# A nanobody against a trafficking protein particle complex subunit

The chemical problem at this site was a greasy surface bordered by acids. On the target, a trafficking protein particle complex subunit from Pichiaceae, a helix and a neighbouring strand exposed aliphatic and aromatic side chains among aspartates and glutamates. Covering such a surface buries nonpolar carbon, but it can also strip water from charged groups.

Target sequence: MSYYFVILGSTNEPLYELDIGTYRQNGDGSINFPAEINELKQFIANASLDILENVQFKSNQIFFKNIDSFYGYSIDIYLTQGNTKFVILTNCKNYDESIRQFCIEINEIYVKKILSPFYDSNTPIRSKVFDAKVRQLVKKYL

Starting nanobody (VHH, 113 residues): QVQLQESGGGLVQPGGSLRLSCAASGTDISKSLTGWYRQAPGKERELVASIYRRGRTYYAESVEGRFTISRDNVKNTLYLQMNSLKPEDTAMYYCRDYSKNSWGQGTQVTVSS

Folding the sequences together gives this model.
């Protein structure tokens, strides 16, 4: 079972990316995207935002589960204030509430990071402390 | 069940143009991630271009600006317009539907003076 997690900034450039293997749902802890999905996952994450443009103004939702699916994979998107998007590509099933809670807590640490006077807006997040906190939330929810 | 049939390959001089077609059945390309791959003899298949269901496109750096992927959703057909062809574009070209994990049989493109 695998997740691809990416934070896309207001210009849709990746600010943070993580490939996740899990033991849950009979996973073996390995990252096992098919090669063809793996080579296109960044493109898929960005292109899925075009689907969101059709639906995001028709509701008050901030978490959009399974906005597209193919080849056993699904895409979830969490909209933040300030037009930052958290995109998750996964083949894990029935894990939507765990993903939602993950995104909520990711948003808390993300907001604290971008409010820092030393963070340049809309630039890659290279903090090891941020990465460690993300990985702690991965263990907690995913 | 899924059938992808490529056509439009052939022999062309450097600087020439070709338009490849991929007629699809058993899948709806308007709701799929689809694309073109190519394989030169003795090499692995490489991604050339992809198009996602909302029309966003991706191109390999080696073909950017020269090739255009498009589709006709009514005819359920994927296209690759290849302009300014170079000898290094010589390969068997394959259509792919990622949503159904399906490949076409290929069409040969040869660029030679």
């Amino acid at each position: 079972m695998s997740y691809y997690f990416v934070i896309l900034g207001s210009t849709n450039e990746p600010l943070y990316e993580l490939d996740i293997g899990t033991y849950r749902q009979n996973g073996d802890g390995s990252i096992n995207f098919p090669a063809e999905i793996n080579e296109l996952k960044q493109f898929i994450a960005n292109a899925s935002l075009d689907i969101l443009e059709n639906v995001q103004f028709k509701s008050n939702q901030i978490f959009f589960k399974n906005i597209d699916s193919f080849y056993g994979y699904s895409i979830d998107i969490y909209l933040t204030q300030g037009n930052t998007k958290f995109v998750i590509l996964t083949n894990c099933k029935n894990y939507d509430e765990s993903i939602r809670q993950f995104c909520i807590e990711i948003n808390e640490i993300y907001v604290k990071k971008i409010l820092s006077p030393f963070y340049d807006s809309n630039t890659p997040i290279r903090s090891k402390v941020f990465d460690a906190k993300v990985r702690q939330l991965v263990k907690k929810y995913l | 069940q899924v059938q992808l049939q490529e056509s439009g390959g052939g022999l062309v001089q450097p600087g020439g143009s070709l338009r490849l077609s991929c007629a699809a059945s058993g899948t709806d390309i308007s709701k799929s991630l689809t694309g073109w791959y190519r394989q030169a003899p003795g090499k692995e298949r490489e991604l050339v271009a992809s198009i996602y269901r909302r029309g966003r496109t991706y191109y390999a750096e080696s073909v950017e600006g020269r090739f255009t992927i498009s589709r006709d959703n009514v005819k359920n057909t994927l296209y690759l317009q290849m302009n300014s062809l170079k000898p290094e574009d010589t390969a068997m070209y394959y259509c792919r539907d990622y949503s159904k994990n399906s490949w076409g049989q290929g069409t040969q493109v040869t660029v030679s003076s």

All structures and effects on binding described here were computed rather than measured. Numbering runs sequentially along each chain and follows no antibody scheme. Residues belong to the nanobody unless identified as the target's.

## CDR2 and CDR1 against the helix

The first mutant put glutamate in place of Arg56, which badly hurt predicted binding relative to the starting design. This CDR2 arginine had lain across target Phe43 and Ala47 and formed a salt bridge with target Asp50. The mutant could not be placed reliably, plausibly because the substitution set one carboxylate against another.

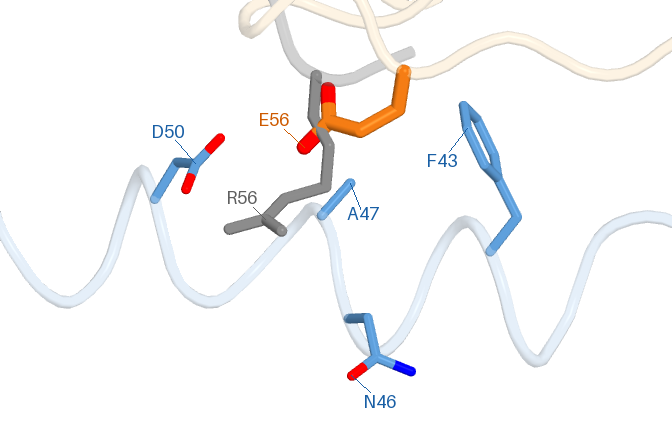
Glutamate (orange) in place of Arg56 (gray), with target Phe43, Ala47 and Asp50 in blue. In every panel, a dashed line is a polar contact in that particular model; the description keeps to bonds found in a majority of the models.

I judged tyrosine in place of Ser50 a loser for predicted binding. The small CDR2 serine had only grazed target Leu40 and Phe43, and tyrosine left the binding mode uncertain. There may have been too little room for a ring.

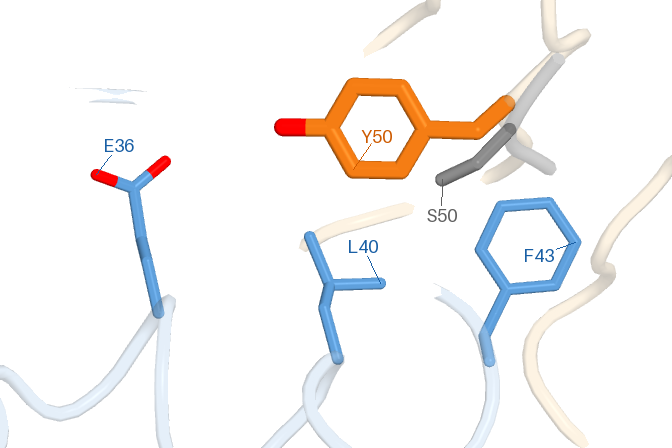
Tyrosine in place of Ser50, near target Glu36, Leu40 and Phe43.

Isoleucine in place of Leu33, with phenylalanine in place of Arg54, was predicted to be strongly affinity-reducing. Leu33 in CDR1 had rested on target Ile44, while Arg54 in CDR2 had met target Asp50 and hydrogen-bonded to target Asn54. With two substitutions and no dependable structure, I could not divide the blame.

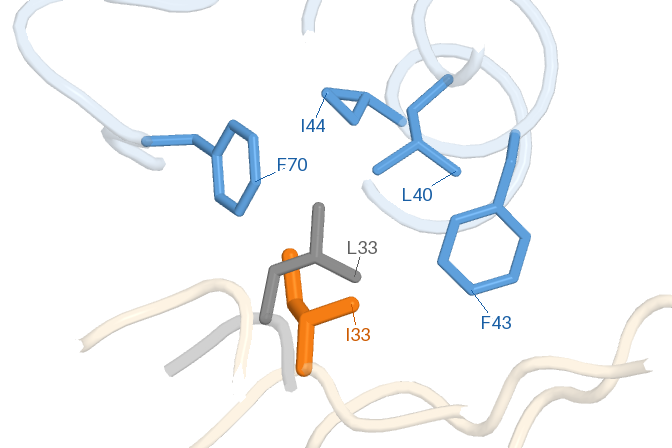
Isoleucine in place of Leu33, near target Leu40, Phe43, Ile44 and Phe70.

Phenylalanine in place of Tyr52 severely hurt modelled binding. The CDR2 tyrosine had nestled among target Phe43, Ala47, Ser48 and Phe70 and hydrogen-bonded to target Asp68. Phenylalanine lacks only the hydroxyl, yet no convincing complex emerged, which suggested that this hydrogen bond helped anchor the loop. The starting design remained the running best.

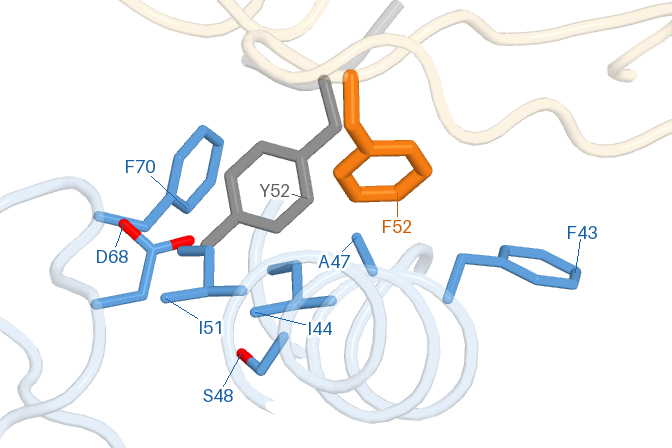
Phenylalanine in place of Tyr52, among target Phe43, Ala47, Asp68 and Phe70.

## CDR3 and the target's loops

I called serine in place of Arg96 a big winner for predicted binding, and it became the running best. The CDR3 arginine had formed a salt bridge with target Glu36, whereas serine made no lasting contact. Elsewhere, Arg54 settled against target Glu53 and Arg56 against target Asp50. These contacts hardly explained so large a gain. Perhaps accommodating the bulky arginine had cost more than its salt bridge repaid.

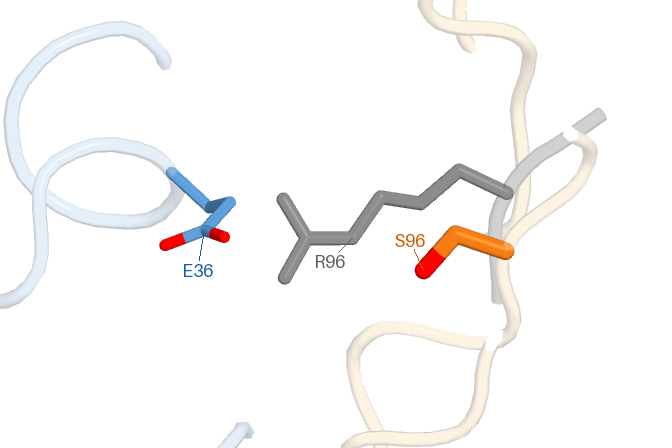
Serine in place of Arg96, near target Glu36.

Leucine in place of Tyr98 was computed to be affinity-enhancing and was carried forward alongside Ser96. This CDR3 position kept its main-chain hydrogen bond to the backbone of target Tyr71, while its packing shifted from target Leu40 to that same tyrosine. Framework Tyr37 gained a hydrogen bond to the backbone of target Glu36, although Arg54 no longer leaned on target Glu53. The smaller side chain may have let the nanobody seat more comfortably.

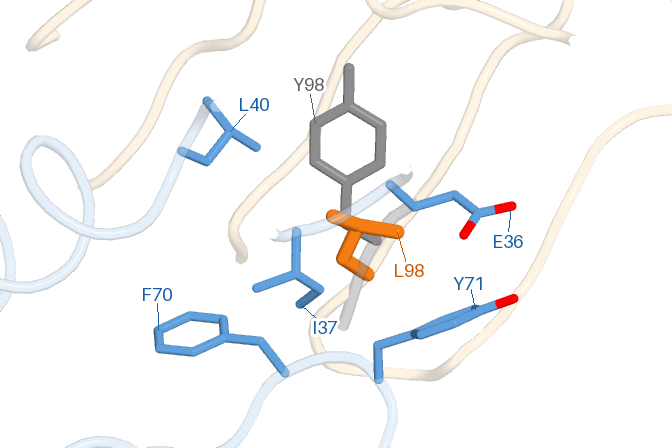
Leucine in place of Tyr98, near target Leu40, Phe70 and Tyr71.

## Around the hydrophobic patch

Glycine in place of Tyr58 greatly hurt predicted binding. In the running best, this CDR2 tyrosine covered target Glu39, Leu40 and Phe43 and hydrogen-bonded to the glutamate. Glycine merely brushed target Phe43, and framework contacts from Tyr37 and Leu47 were lost. New contacts elsewhere apparently could not make up for the ring.

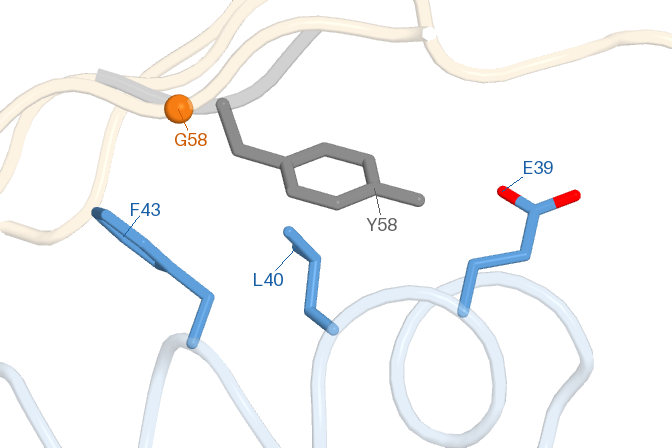
Glycine in place of Tyr58, opposite target Glu39, Leu40 and Phe43.

I counted glutamine in place of Leu33, with tyrosine in place of Arg53, a heavy loser for modelled binding. Leu33 had touched target Ile44 and Phe70, and Arg53 in CDR2 had lain against target Ile51 while pairing with target Asp68. The mutant had no trustworthy docked arrangement. Either a polar amide on a greasy surface or the missing positive charge could have been responsible.

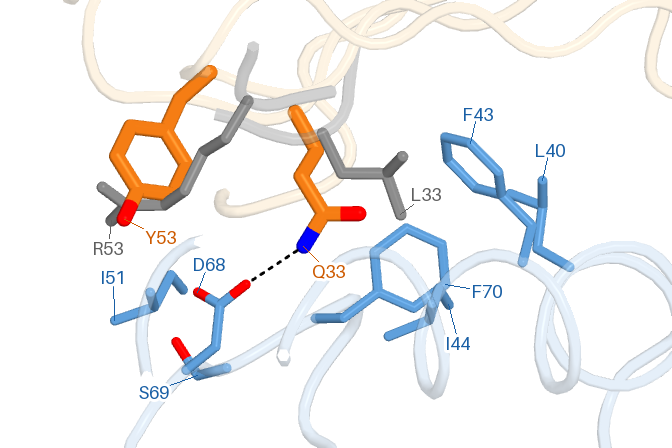
Glutamine in place of Leu33 and tyrosine in place of Arg53, near target Ile44, Ile51, Asp68 and Phe70.

Isoleucine in place of Leu98 came out as sharply affinity-reducing in the prediction. Leucine had held target Tyr71 through both packing and a backbone hydrogen bond, but isoleucine only skimmed target Glu36 and Leu40. The backbone bond passed to Ser99, and Tyr37 and Tyr58 lost their hydrogen bonds to the target. Branching next to the main chain may have shifted the loop's register.

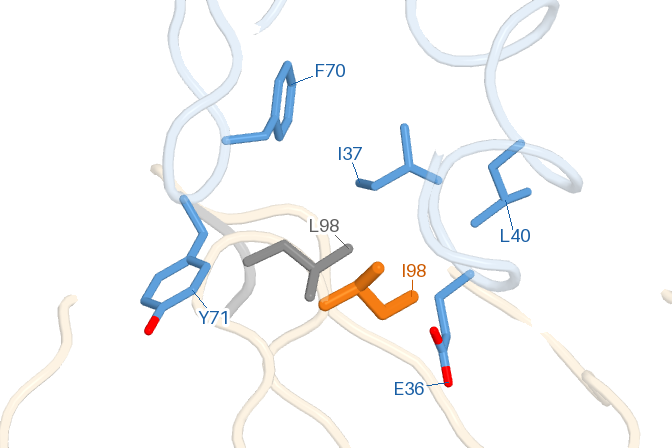
Isoleucine in place of Leu98, near target Glu36, Leu40 and Tyr71.

Glutamate in place of Ser50 did great harm to computed binding. Like serine in the running best, it touched target Leu40, but Leu33 lost target Phe70, and the Tyr37 and Tyr58 hydrogen bonds again disappeared. Together with the tyrosine result, this suggested a space suited to a small residue, with buried charge perhaps an added cost.

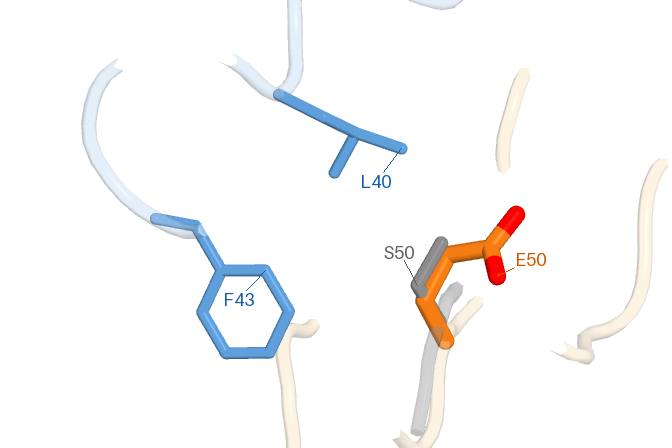
Glutamate in place of Ser50, beside target Leu40 and Phe43.

## The aspartates and the neighbouring nonpolar surface

I rated histidine in place of Arg56, with histidine in place of Ser99, a winner for predicted binding, and both joined the running best. His56 preserved the packing against target Phe43, Ala47 and Asp50, replacing the salt bridge with a hydrogen bond. In CDR3, where serine had scarcely reached the target, His99 lay against target Asp68 and Phe70 and hydrogen-bonded to the aspartate. The Arg54 backbone also gained a bond to target Asp50. His99 offered a tempting explanation, but neither substitution was tested alone.

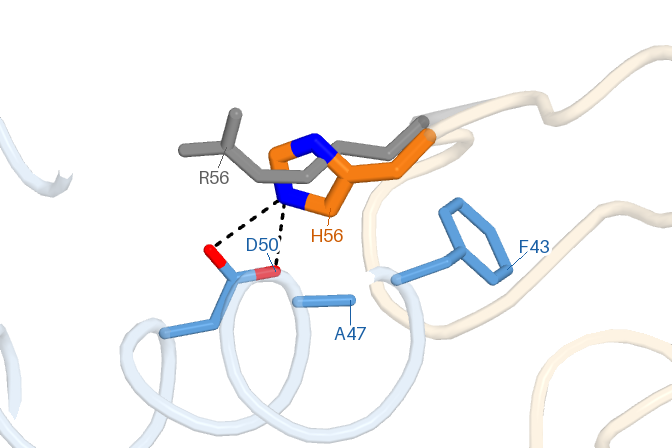
Histidine in place of Arg56, beside target Phe43, Ala47 and Asp50.

Arginine in place of His56, with threonine in place of His99, was predicted to reduce affinity. The salt bridge to target Asp50 returned, but threonine made only glancing contact with target Asp68, Ser69 and Phe70. That fitted a useful role for the longer reach of His99 without isolating it.

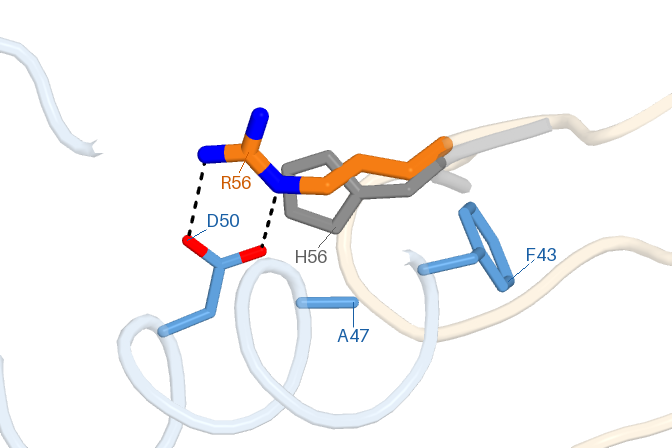
Arginine in place of His56, beside target Phe43, Ala47 and Asp50.

Valine in place of Leu33, with methionine in place of Thr57, badly hurt modelled binding. Leu33 had spanned target Ile44 and Phe70, whereas Thr57 in CDR2 had hardly met target Phe43. The mutant's position on the target was unresolved. Valine may have been too short, though methionine could also have interfered.

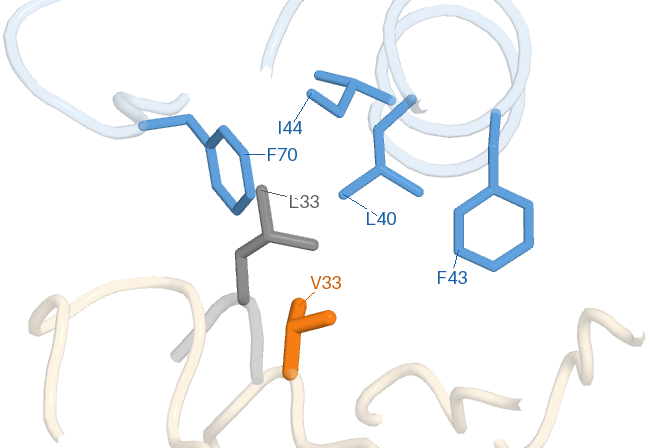
Valine in place of Leu33, near target Leu40, Phe43, Ile44 and Phe70.

## Along the target's strand

I marked serine in place of His99, with aspartate in place of Asn101, a loser for predicted binding. Serine gave up the hydrogen bond to target Asp68 and most of the contact with target Phe70. Asp101 in CDR3 still rested on target Tyr71, as asparagine had. Both the lost ring and the added negative charge near an acidic site were plausible causes.

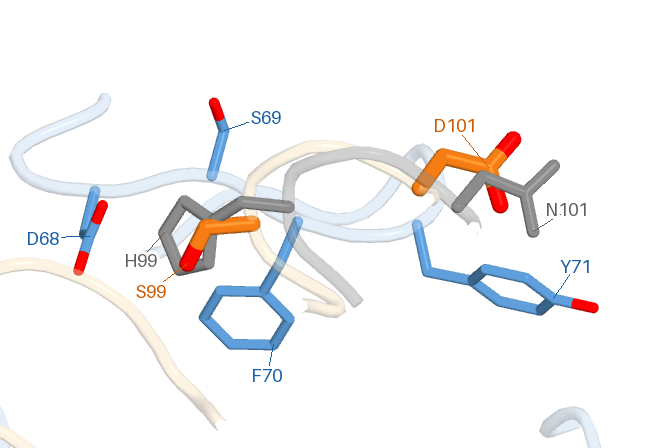
Serine in place of His99 and aspartate in place of Asn101, along target Asp68, Ser69, Phe70 and Tyr71.

Leucine in place of Arg53 was computed to be affinity-reducing. It kept the contact with target Ala47 and added target Asp50 and Ile51, but forfeited the salt bridge to target Asp68. Here the charge pair seemed worth more than the extra packing.

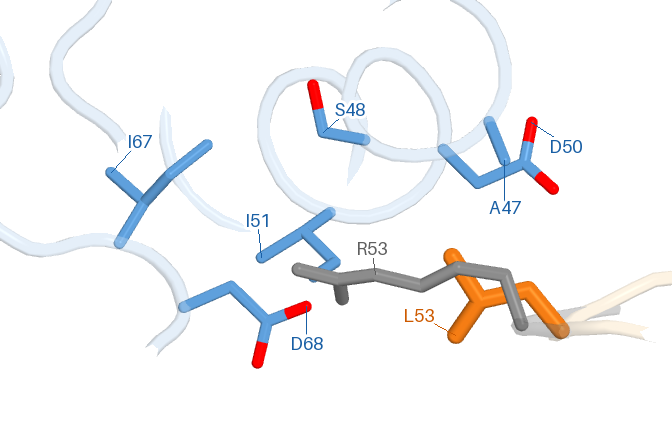
Leucine in place of Arg53, near target Ala47, Asp50, Ile51 and Asp68.

Serine in place of Asn101 hurt predicted binding. Asparagine had lain against target Tyr71, which the shorter serine scarcely reached, and Tyr52 lost its contact with target Ile44. Length probably mattered at this position.

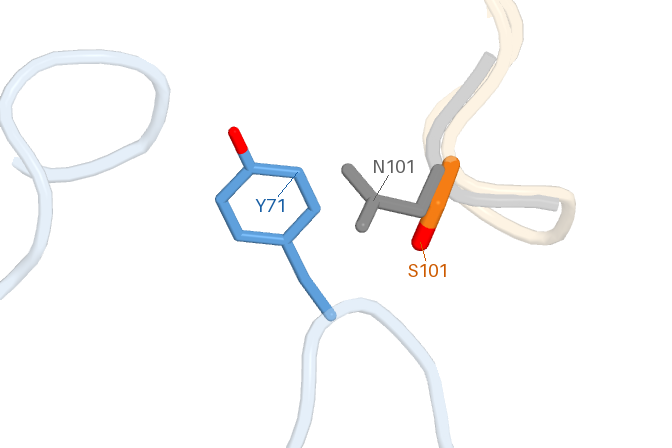
Serine in place of Asn101, near target Tyr71.

I called arginine in place of Tyr52 a severe loser for modelled binding. Tyrosine had fitted against target Phe43, Ile44 and Ala47 while bonding to target Asp68. Arginine can pair with aspartate, yet it yielded no credible complex. Read with the phenylalanine mutant, this implied a need for both ring and hydroxyl.

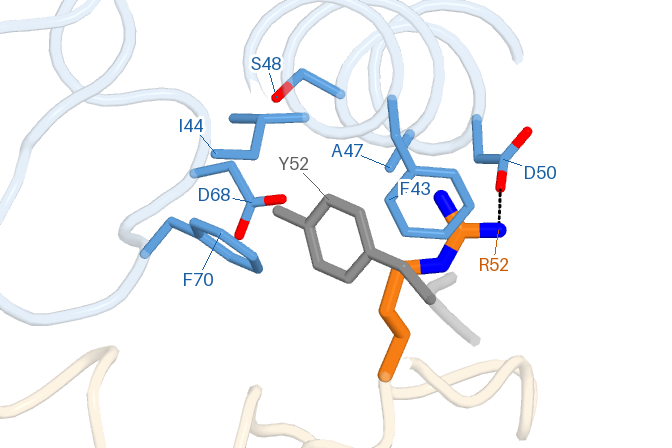
Arginine in place of Tyr52, among target Phe43, Ile44, Ala47 and Asp68.

## The whole interface

The best design overall carried histidine in place of Arg56, serine in place of Arg96, leucine in place of Tyr98 and histidine in place of Ser99. It was predicted to bind far better than the starting nanobody, and its interface was modelled with confidence.

Final sequence: QVQLQESGGGLVQPGGSLRLSCAASGTDISKSLTGWYRQAPGKERELVASIYRRGHTYYAESVEGRFTISRDNVKNTLYLQMNSLKPEDTAMYYCSDLHKNSWGQGTQVTVSS

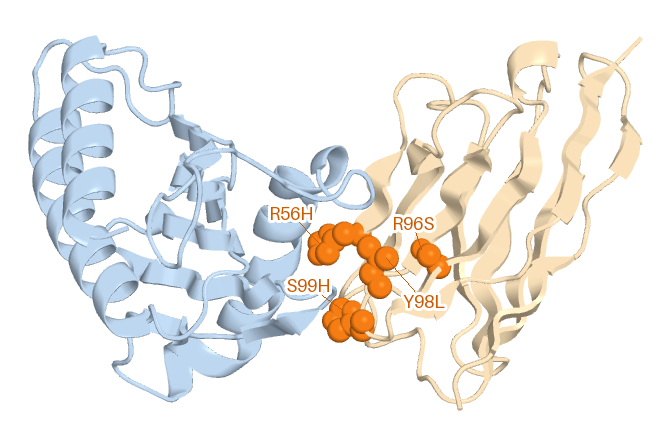
The final complex, with the target pale blue, the nanobody pale orange and the side chains that differ from the start as orange spheres.

The predictions favored a binder that covered the nonpolar patch while offering polar partners to the surrounding acids. Tyr52 and Tyr58 did both, laying their rings on the helix and bonding to target Asp68 and Glu39 respectively. Arg53 supplied a positive charge for target Asp68, and His56 and His99, favored as a pair, engaged target Asp50 and Asp68. Against target Tyr71, the preferred residues were leucine at 98 and asparagine at 101. Leucine at 33 also looked worth keeping, although it was only ever changed alongside another residue.

Small serines fared best of the residues tried at 50 and 96, even though that meant surrendering a salt bridge at 96. The predictions argued against bulk at 50, an acid at 50 or 56, β-branched isoleucine at 98, and removing either the hydroxyl of Tyr52 or the side chain of Tyr58.